Researcher: The target is the 13 kDa ribonucleoprotein-associated protein of Eremothecium gossypii: MSSTPNPKAFPLADAALTQQILDVVQQASNMRQLKKGANEATKTLNRGISEFIIMAADCEPIEILLHLPLLCEDKNVPYVFVPSRVALGRACGVSRPVIAASITTNDASAIKSQIYAVKDKIETLLI

The starting binder is a nanobody, numbered sequentially rather than by an antibody scheme: QVQLVESGGGVVQAGGSLRLSCAASGSSIIRAFAAWYRQAPGNVRRLVAAIMGLRGVTNYEDSVRGRFTISRDNAENTVSLQMNSLKPEDTAIYYCNVDSLIGDDWVFNDSWGQGTQVTVSS

Where does it sit?

Modeller: Across the target's P7–F10 loop and H67–D74 helical stretch, reaching L126. The nanobody's CDR2 covers target F10 and E73, while its CDR3 meets L66, H67, L70 and L71. All structures and binding effects here are computed predictions, not laboratory measurements.

Researcher: Take L54K+V57L+S100T+L101Y. In CDR2, L54 grazes target E73, and V57 touches F10 and L126. In CDR3, S100 has no lasting partner and L101 meets target L70.

Modeller: Predicted binding is improved, making this the working design. L57 additionally reaches target P11, Y101 hydrogen-bonds to the H67 backbone, and K54 brushes E73 and D74. Fuller nonpolar coverage and a positive charge near acids may both help.

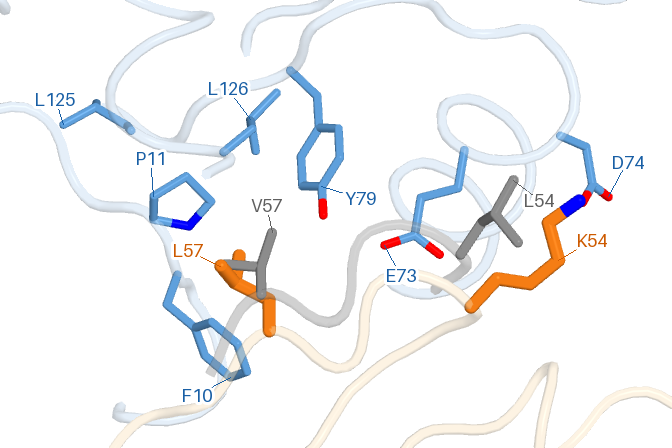
V57L and L54K near target F10, P11, E73, D74 and L126, with old side chains gray, new ones orange and target residues blue. Each close-up shows one of several predicted models, with close polar atoms joined by dashes; the text follows the consensus of the predictions, so the two can differ.

Researcher: What about R31Y+R55P? R31, in CDR1, forms a salt bridge with target D74. R55, in CDR2, touches E73 and hydrogen-bonds to the L126 backbone.

Modeller: Predicted affinity falls sharply, and the model cannot place the nanobody reliably. Removing positive charge beside an acidic patch could be responsible, as could proline constraining the loop.

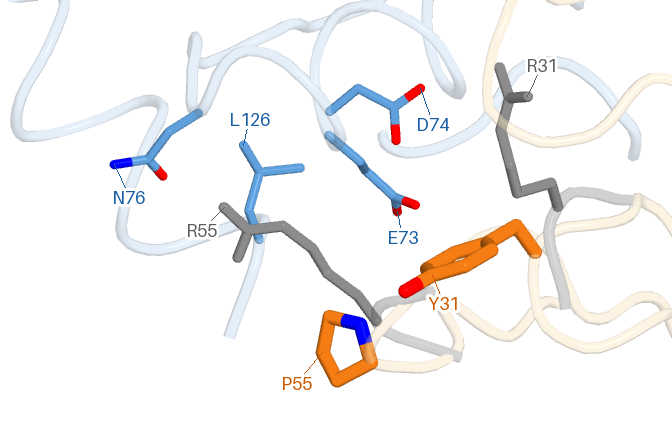
R55P and R31Y, overlaid on the earlier pose, near target E73, D74 and L126.

Researcher: And R31E+G53P? R31 pairs with target D74, and G53 in CDR2 skims L70 and E73.

Modeller: This mutant is far less likely to bind, by the model, and its placement is uncertain. Glutamate may repel D74, and proline may forbid a backbone shape that glycine allows.

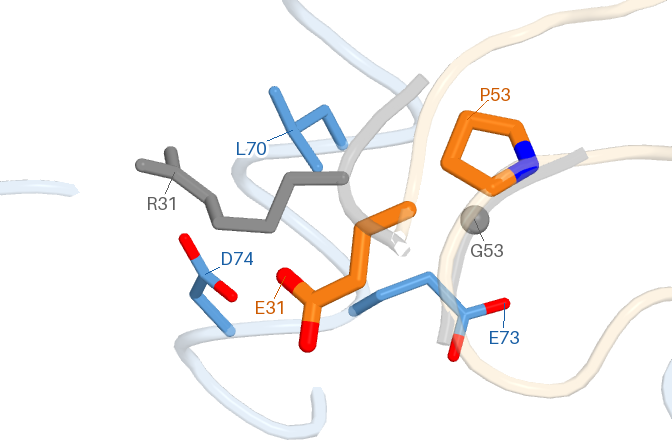
G53P and R31E near target L70, E73 and D74.

Researcher: How does M52I+F108L fare? M52 in CDR2 lies against target F10, P69 and L70, and F108 in CDR3 against E63.

Modeller: Predicted affinity is higher, so it becomes the working design. I52 keeps the same partners, L108 only grazes E63, and the nanobody's Y101 gains contact with target L66 and a hydrogen bond to the E63 backbone. The stiffer isoleucine may fit better, or the smaller leucine may let CDR3 settle.

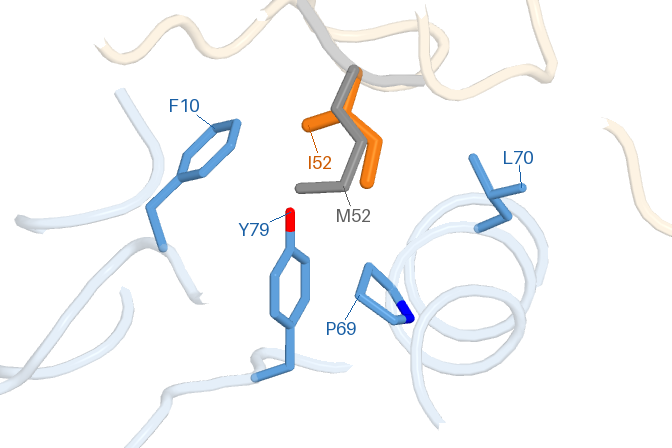
M52I beside target F10, P69, L70 and Y79.

Researcher: S28D+D104E changes CDR1 and CDR3 residues with no lasting target contact. What happens?

Modeller: Predicted binding is unchanged, and the working design stays. Neither new side chain engages the target, which probably explains it.

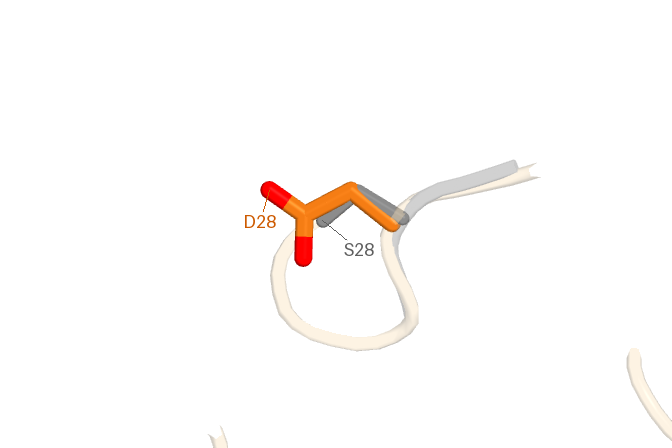
S28D, with no target residue near enough to draw.

Researcher: Consider R31S+F33I+I52V+K54H. R31 pairs with target D74, and F33 in CDR1 touches K8, F10 and L66. I52 covers F10, P69 and L70, while K54 contacts E73.

Modeller: The set is predicted to be neutral and is not adopted. S31 loses the salt bridge and V52 makes only light contact, but I33 meets target L66 and L70, and H54 adds a hydrogen bond to E73. Gains may offset losses, and the R31 salt bridge looks dispensable.

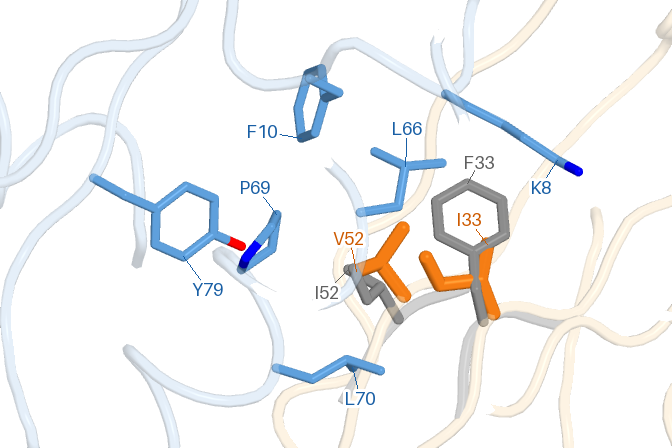
F33I and I52V near target F10, L66, P69 and L70.

Researcher: What of R31K+R55I? R31 pairs with target D74, and R55 hydrogen-bonds with E73 and the L126 backbone.

Modeller: Predicted binding is greatly reduced, with no dependable pose. Lysine preserves the charge at 31, so suspicion falls on isoleucine, which lacks arginine's reach and polar tip.

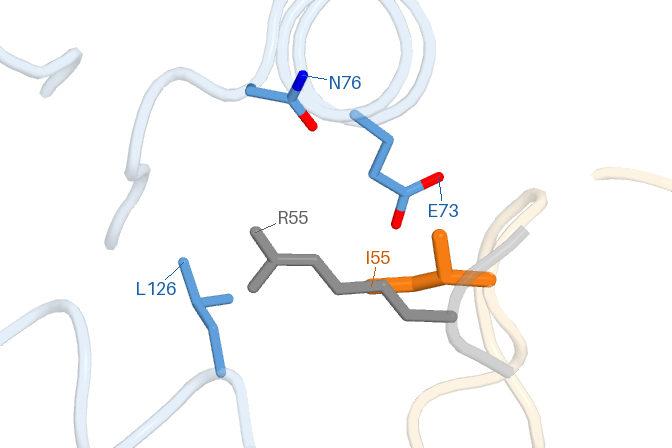
R55I near target E73, N76 and L126.

Researcher: And K54R+D99G? K54's backbone hydrogen-bonds to target E73. D99, in CDR3, forms a salt bridge with K8 but sits near the like-charged E63.

Modeller: Predicted affinity is much lower. R54 takes over target D74 from the nanobody's R31, G99 touches nothing, and binder F33 and A50 lose target F10. Losing the K8 salt bridge may unsettle that side, though R54 could contribute.

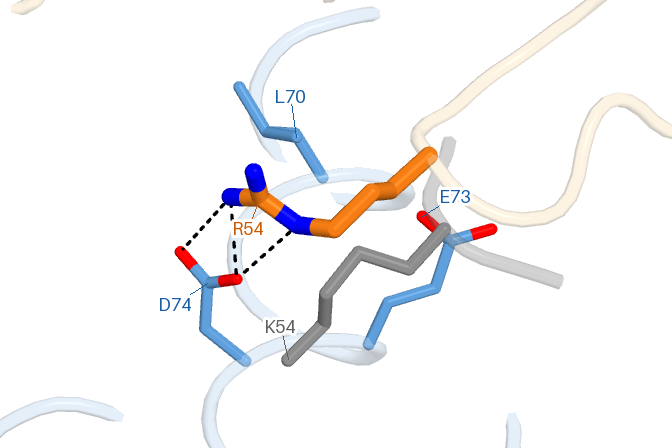
K54R beside target L70, E73 and D74.

Researcher: Now L57R+Y101F. L57 rests against target F10 and L126. Y101 touches L66, H67 and L70 and hydrogen-bonds to the E63 backbone.

Modeller: Predicted affinity falls. R57 gains a salt bridge with target E73 but leaves F10, F101 loses the hydrogen bond, and binder I52 slips off P69 and L70. The new charge pair apparently cannot repay those losses.

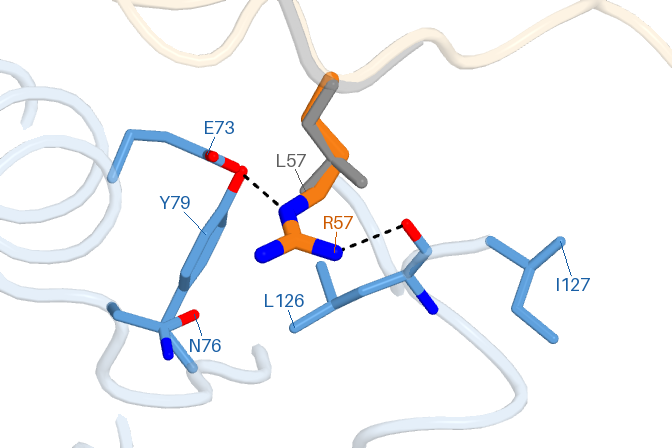
L57R, with the old binder overlaid on the new pose, near target E73, N76 and L126.

Researcher: What does F33L+G103E do? F33 touches target K8, F10 and L66, while G103 in CDR3 has no regular partner.

Modeller: It is predicted to be beneficial and becomes the working design. L33 keeps K8 and F10, and E103 stays free. Elsewhere, binder K54 gains a hydrogen bond to the target's D74 backbone, and R55 a salt bridge with E73. The smaller leucine may allow this reseating, but its effect is not isolated.

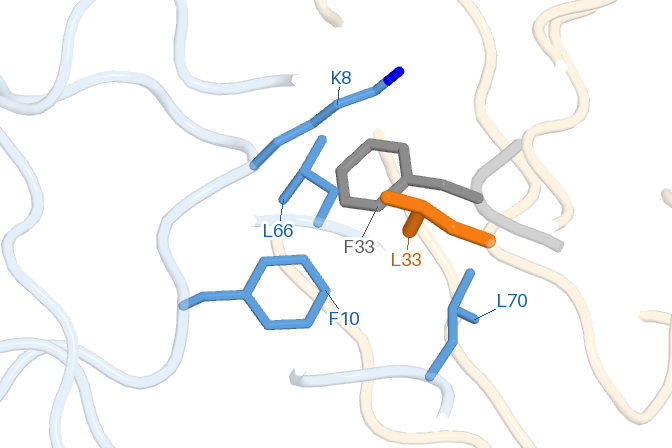
F33L near target K8, F10, L66 and L70.

Researcher: Take I52M+R55N+L57A+W106G. I52 and L57 share target F10, and R55 engages E73, N76 and L126. W106, in CDR3, spans T42, N46, H67 and L71.

Modeller: Predicted binding is severely reduced. M52 still touches F10 and N55 hydrogen-bonds to E73, but the salt bridge goes, neither N55 nor A57 reaches L126, and G106 touches nothing. Shortening several side chains together probably uncovers too much surface.

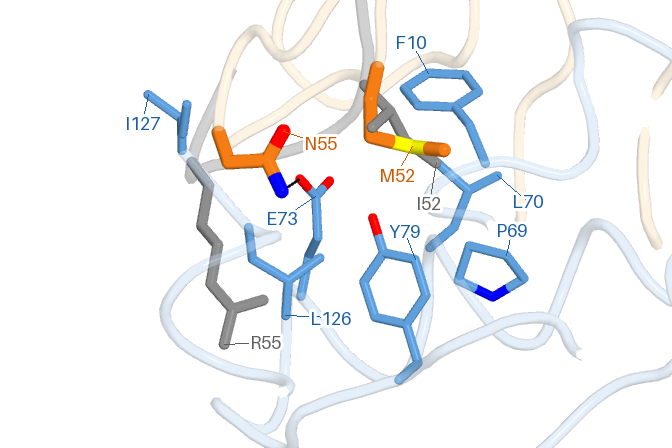
R55N and I52M near target F10, P69, E73 and L126.

Researcher: How about R31K+D99Y? The old residues form salt bridges with target D74 and K8, respectively.

Modeller: Predicted affinity is lower. K31 only brushes L70 and D74, while Y99 trades K8 for E63, L66 and L70. As with glycine at 99, the missing charge pair with K8 may matter.

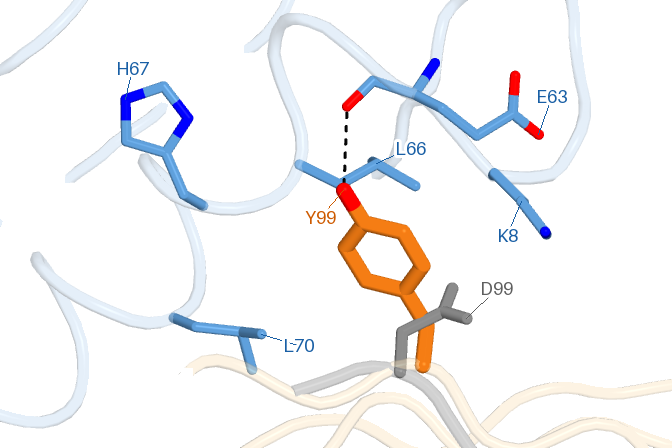
D99Y near target K8, E63, L66 and L70.

Researcher: And R31K+W106G? R31 pairs with target D74, and W106 covers T42, N46, H67 and L71.

Modeller: Predicted binding is essentially unchanged, so the working design stands. K31 loses the salt bridge and G106 makes no contact, but binder E103 now touches target L71 and pairs with K75, perhaps compensating. Since R31K is tolerated here, D99Y looks the likelier cause of the previous drop.

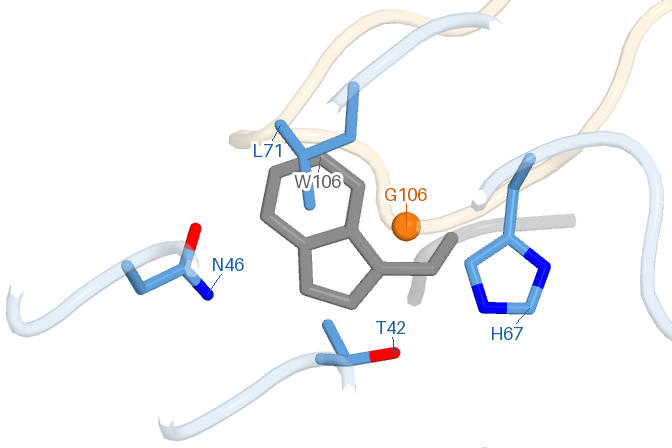
W106G beside target T42, N46, H67 and L71.

Researcher: Consider L33M+G53R+L57G+Y101H. L33 touches target K8 and F10, G53 skims E73, and L57 covers F10, P11 and L126. Y101 meets H67, L70 and L71 and hydrogen-bonds to D74.

Modeller: The combination is predicted to be strongly deleterious, and no trustworthy pose emerges. Arginine may crowd position 53 while glycine at 57 uncovers nonpolar surface, but the causes cannot be separated.

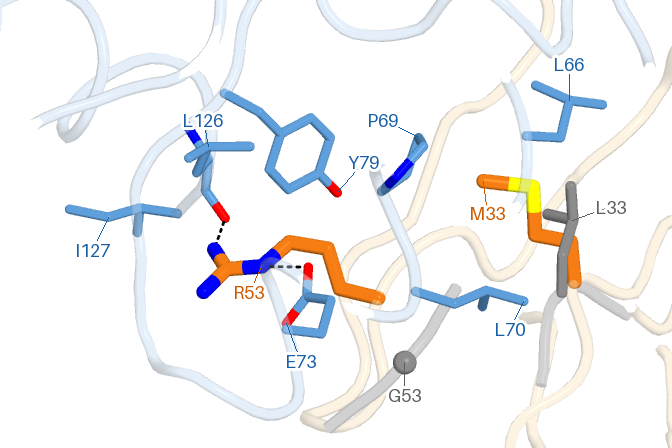
L33M and G53R near target L66, P69, L70 and E73.

Researcher: What about I52L+L108N? I52 contacts target F10, P69 and L70, and L108 now touches E63 and L66.

Modeller: Predicted affinity drops steeply. L52 keeps its partners and adds target Y79, N108 loses L66, and binder K54 lets go of D74. Asparagine may suit nonpolar L66 poorly, or leucine's different branching may shift CDR2. These modest contact changes hardly explain so large a fall.

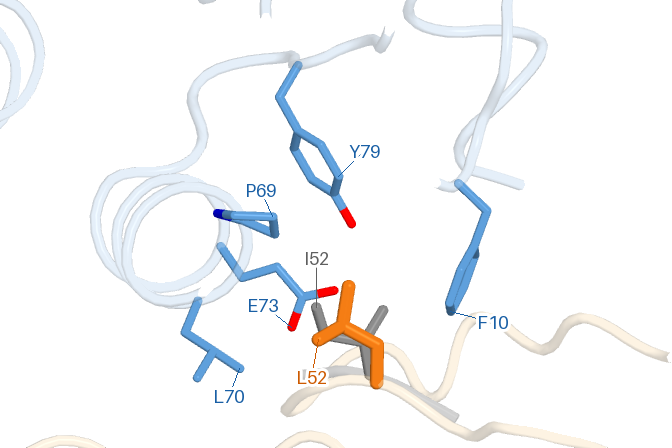
I52L near target F10, P69, L70 and Y79.

Researcher: And R31E+R55K? R31 pairs with target D74, while R55 engages E73, N76 and L126.

Modeller: By the model, it is much less likely to bind, and the pose is unreliable. E31 again puts an acid near D74, and lysine may not reproduce arginine's spread of hydrogen bonds. Either could suffice.

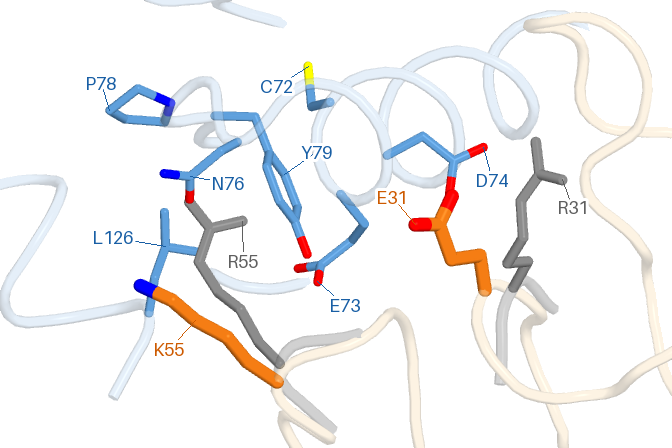
R55K and R31E, overlaid on the earlier pose, near target E73, D74, N76 and L126.

Researcher: How does L33E+G56D fare? L33 lies against target K8 and F10, and G56 in CDR2 grazes E73.

Modeller: Predicted affinity is far lower, with no convincing placement. Glutamate would bring charge against the F10 ring, and aspartate could repel E73 or strain the loop.

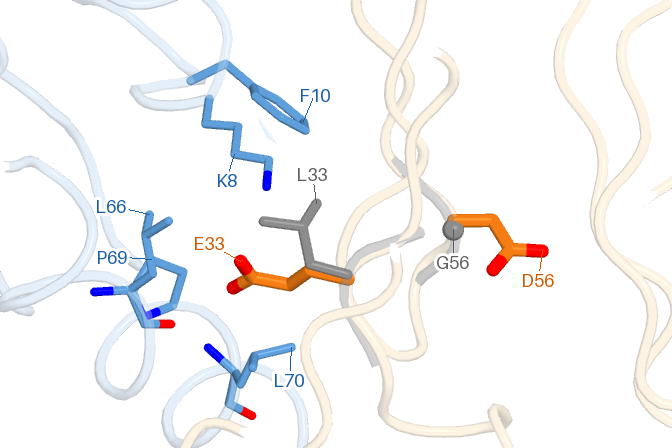
L33E and G56D, overlaid on the earlier pose, near target K8, F10, L66 and L70.

Researcher: Which design comes out best overall?

Modeller: The working design, carrying F33L+M52I+L54K+V57L+S100T+L101Y+G103E+F108L. Its predicted binding is greatly improved over the start, and its modelled interface is confident: QVQLVESGGGVVQAGGSLRLSCAASGSSIIRALAAWYRQAPGNVRRLVAAIIGKRGLTNYEDSVRGRFTISRDNAENTVSLQMNSLKPEDTAIYYCNVDTYIEDDWVLNDSWGQGTQVTVSS

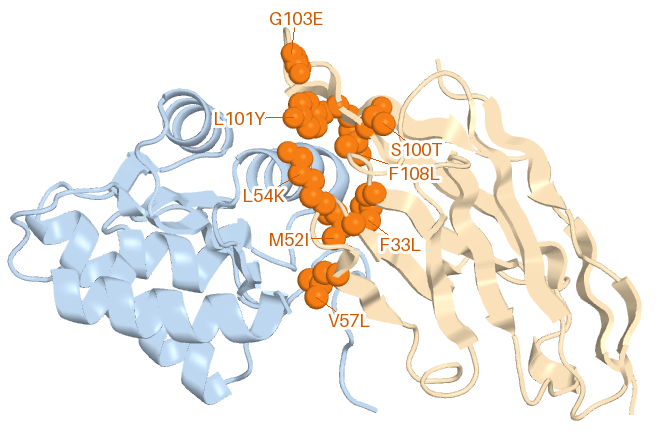
The final complex, with the target pale blue, the nanobody pale orange and side chains that differ from the start as orange spheres.

Researcher: What does this target want from a binder?

Modeller: The predictions favor a nonpolar center with matched charges around it, though every mutant combines substitutions, so individual roles are inferred. Binder L33, I52 and L57 cover target F10 and its nonpolar neighbors, while Y101 and L108 cover the helix around L66–L71. At the edges, binder K54 and R55 face target E73 and D74, and D99 pairs with target K8. Predicted affinity falls in every mutant that replaces R55 or D99. The nanobody's R31 and W106 appear more replaceable despite their contacts, and positions 28 and 104 seem tolerant.

The predictions argue against acids at binder positions 31, 33 and 56, proline or arginine in place of G53, and shrinking or charging L57. They also disfavor I52L together with a polar residue at 108, so even a conservative change at the center deserves caution.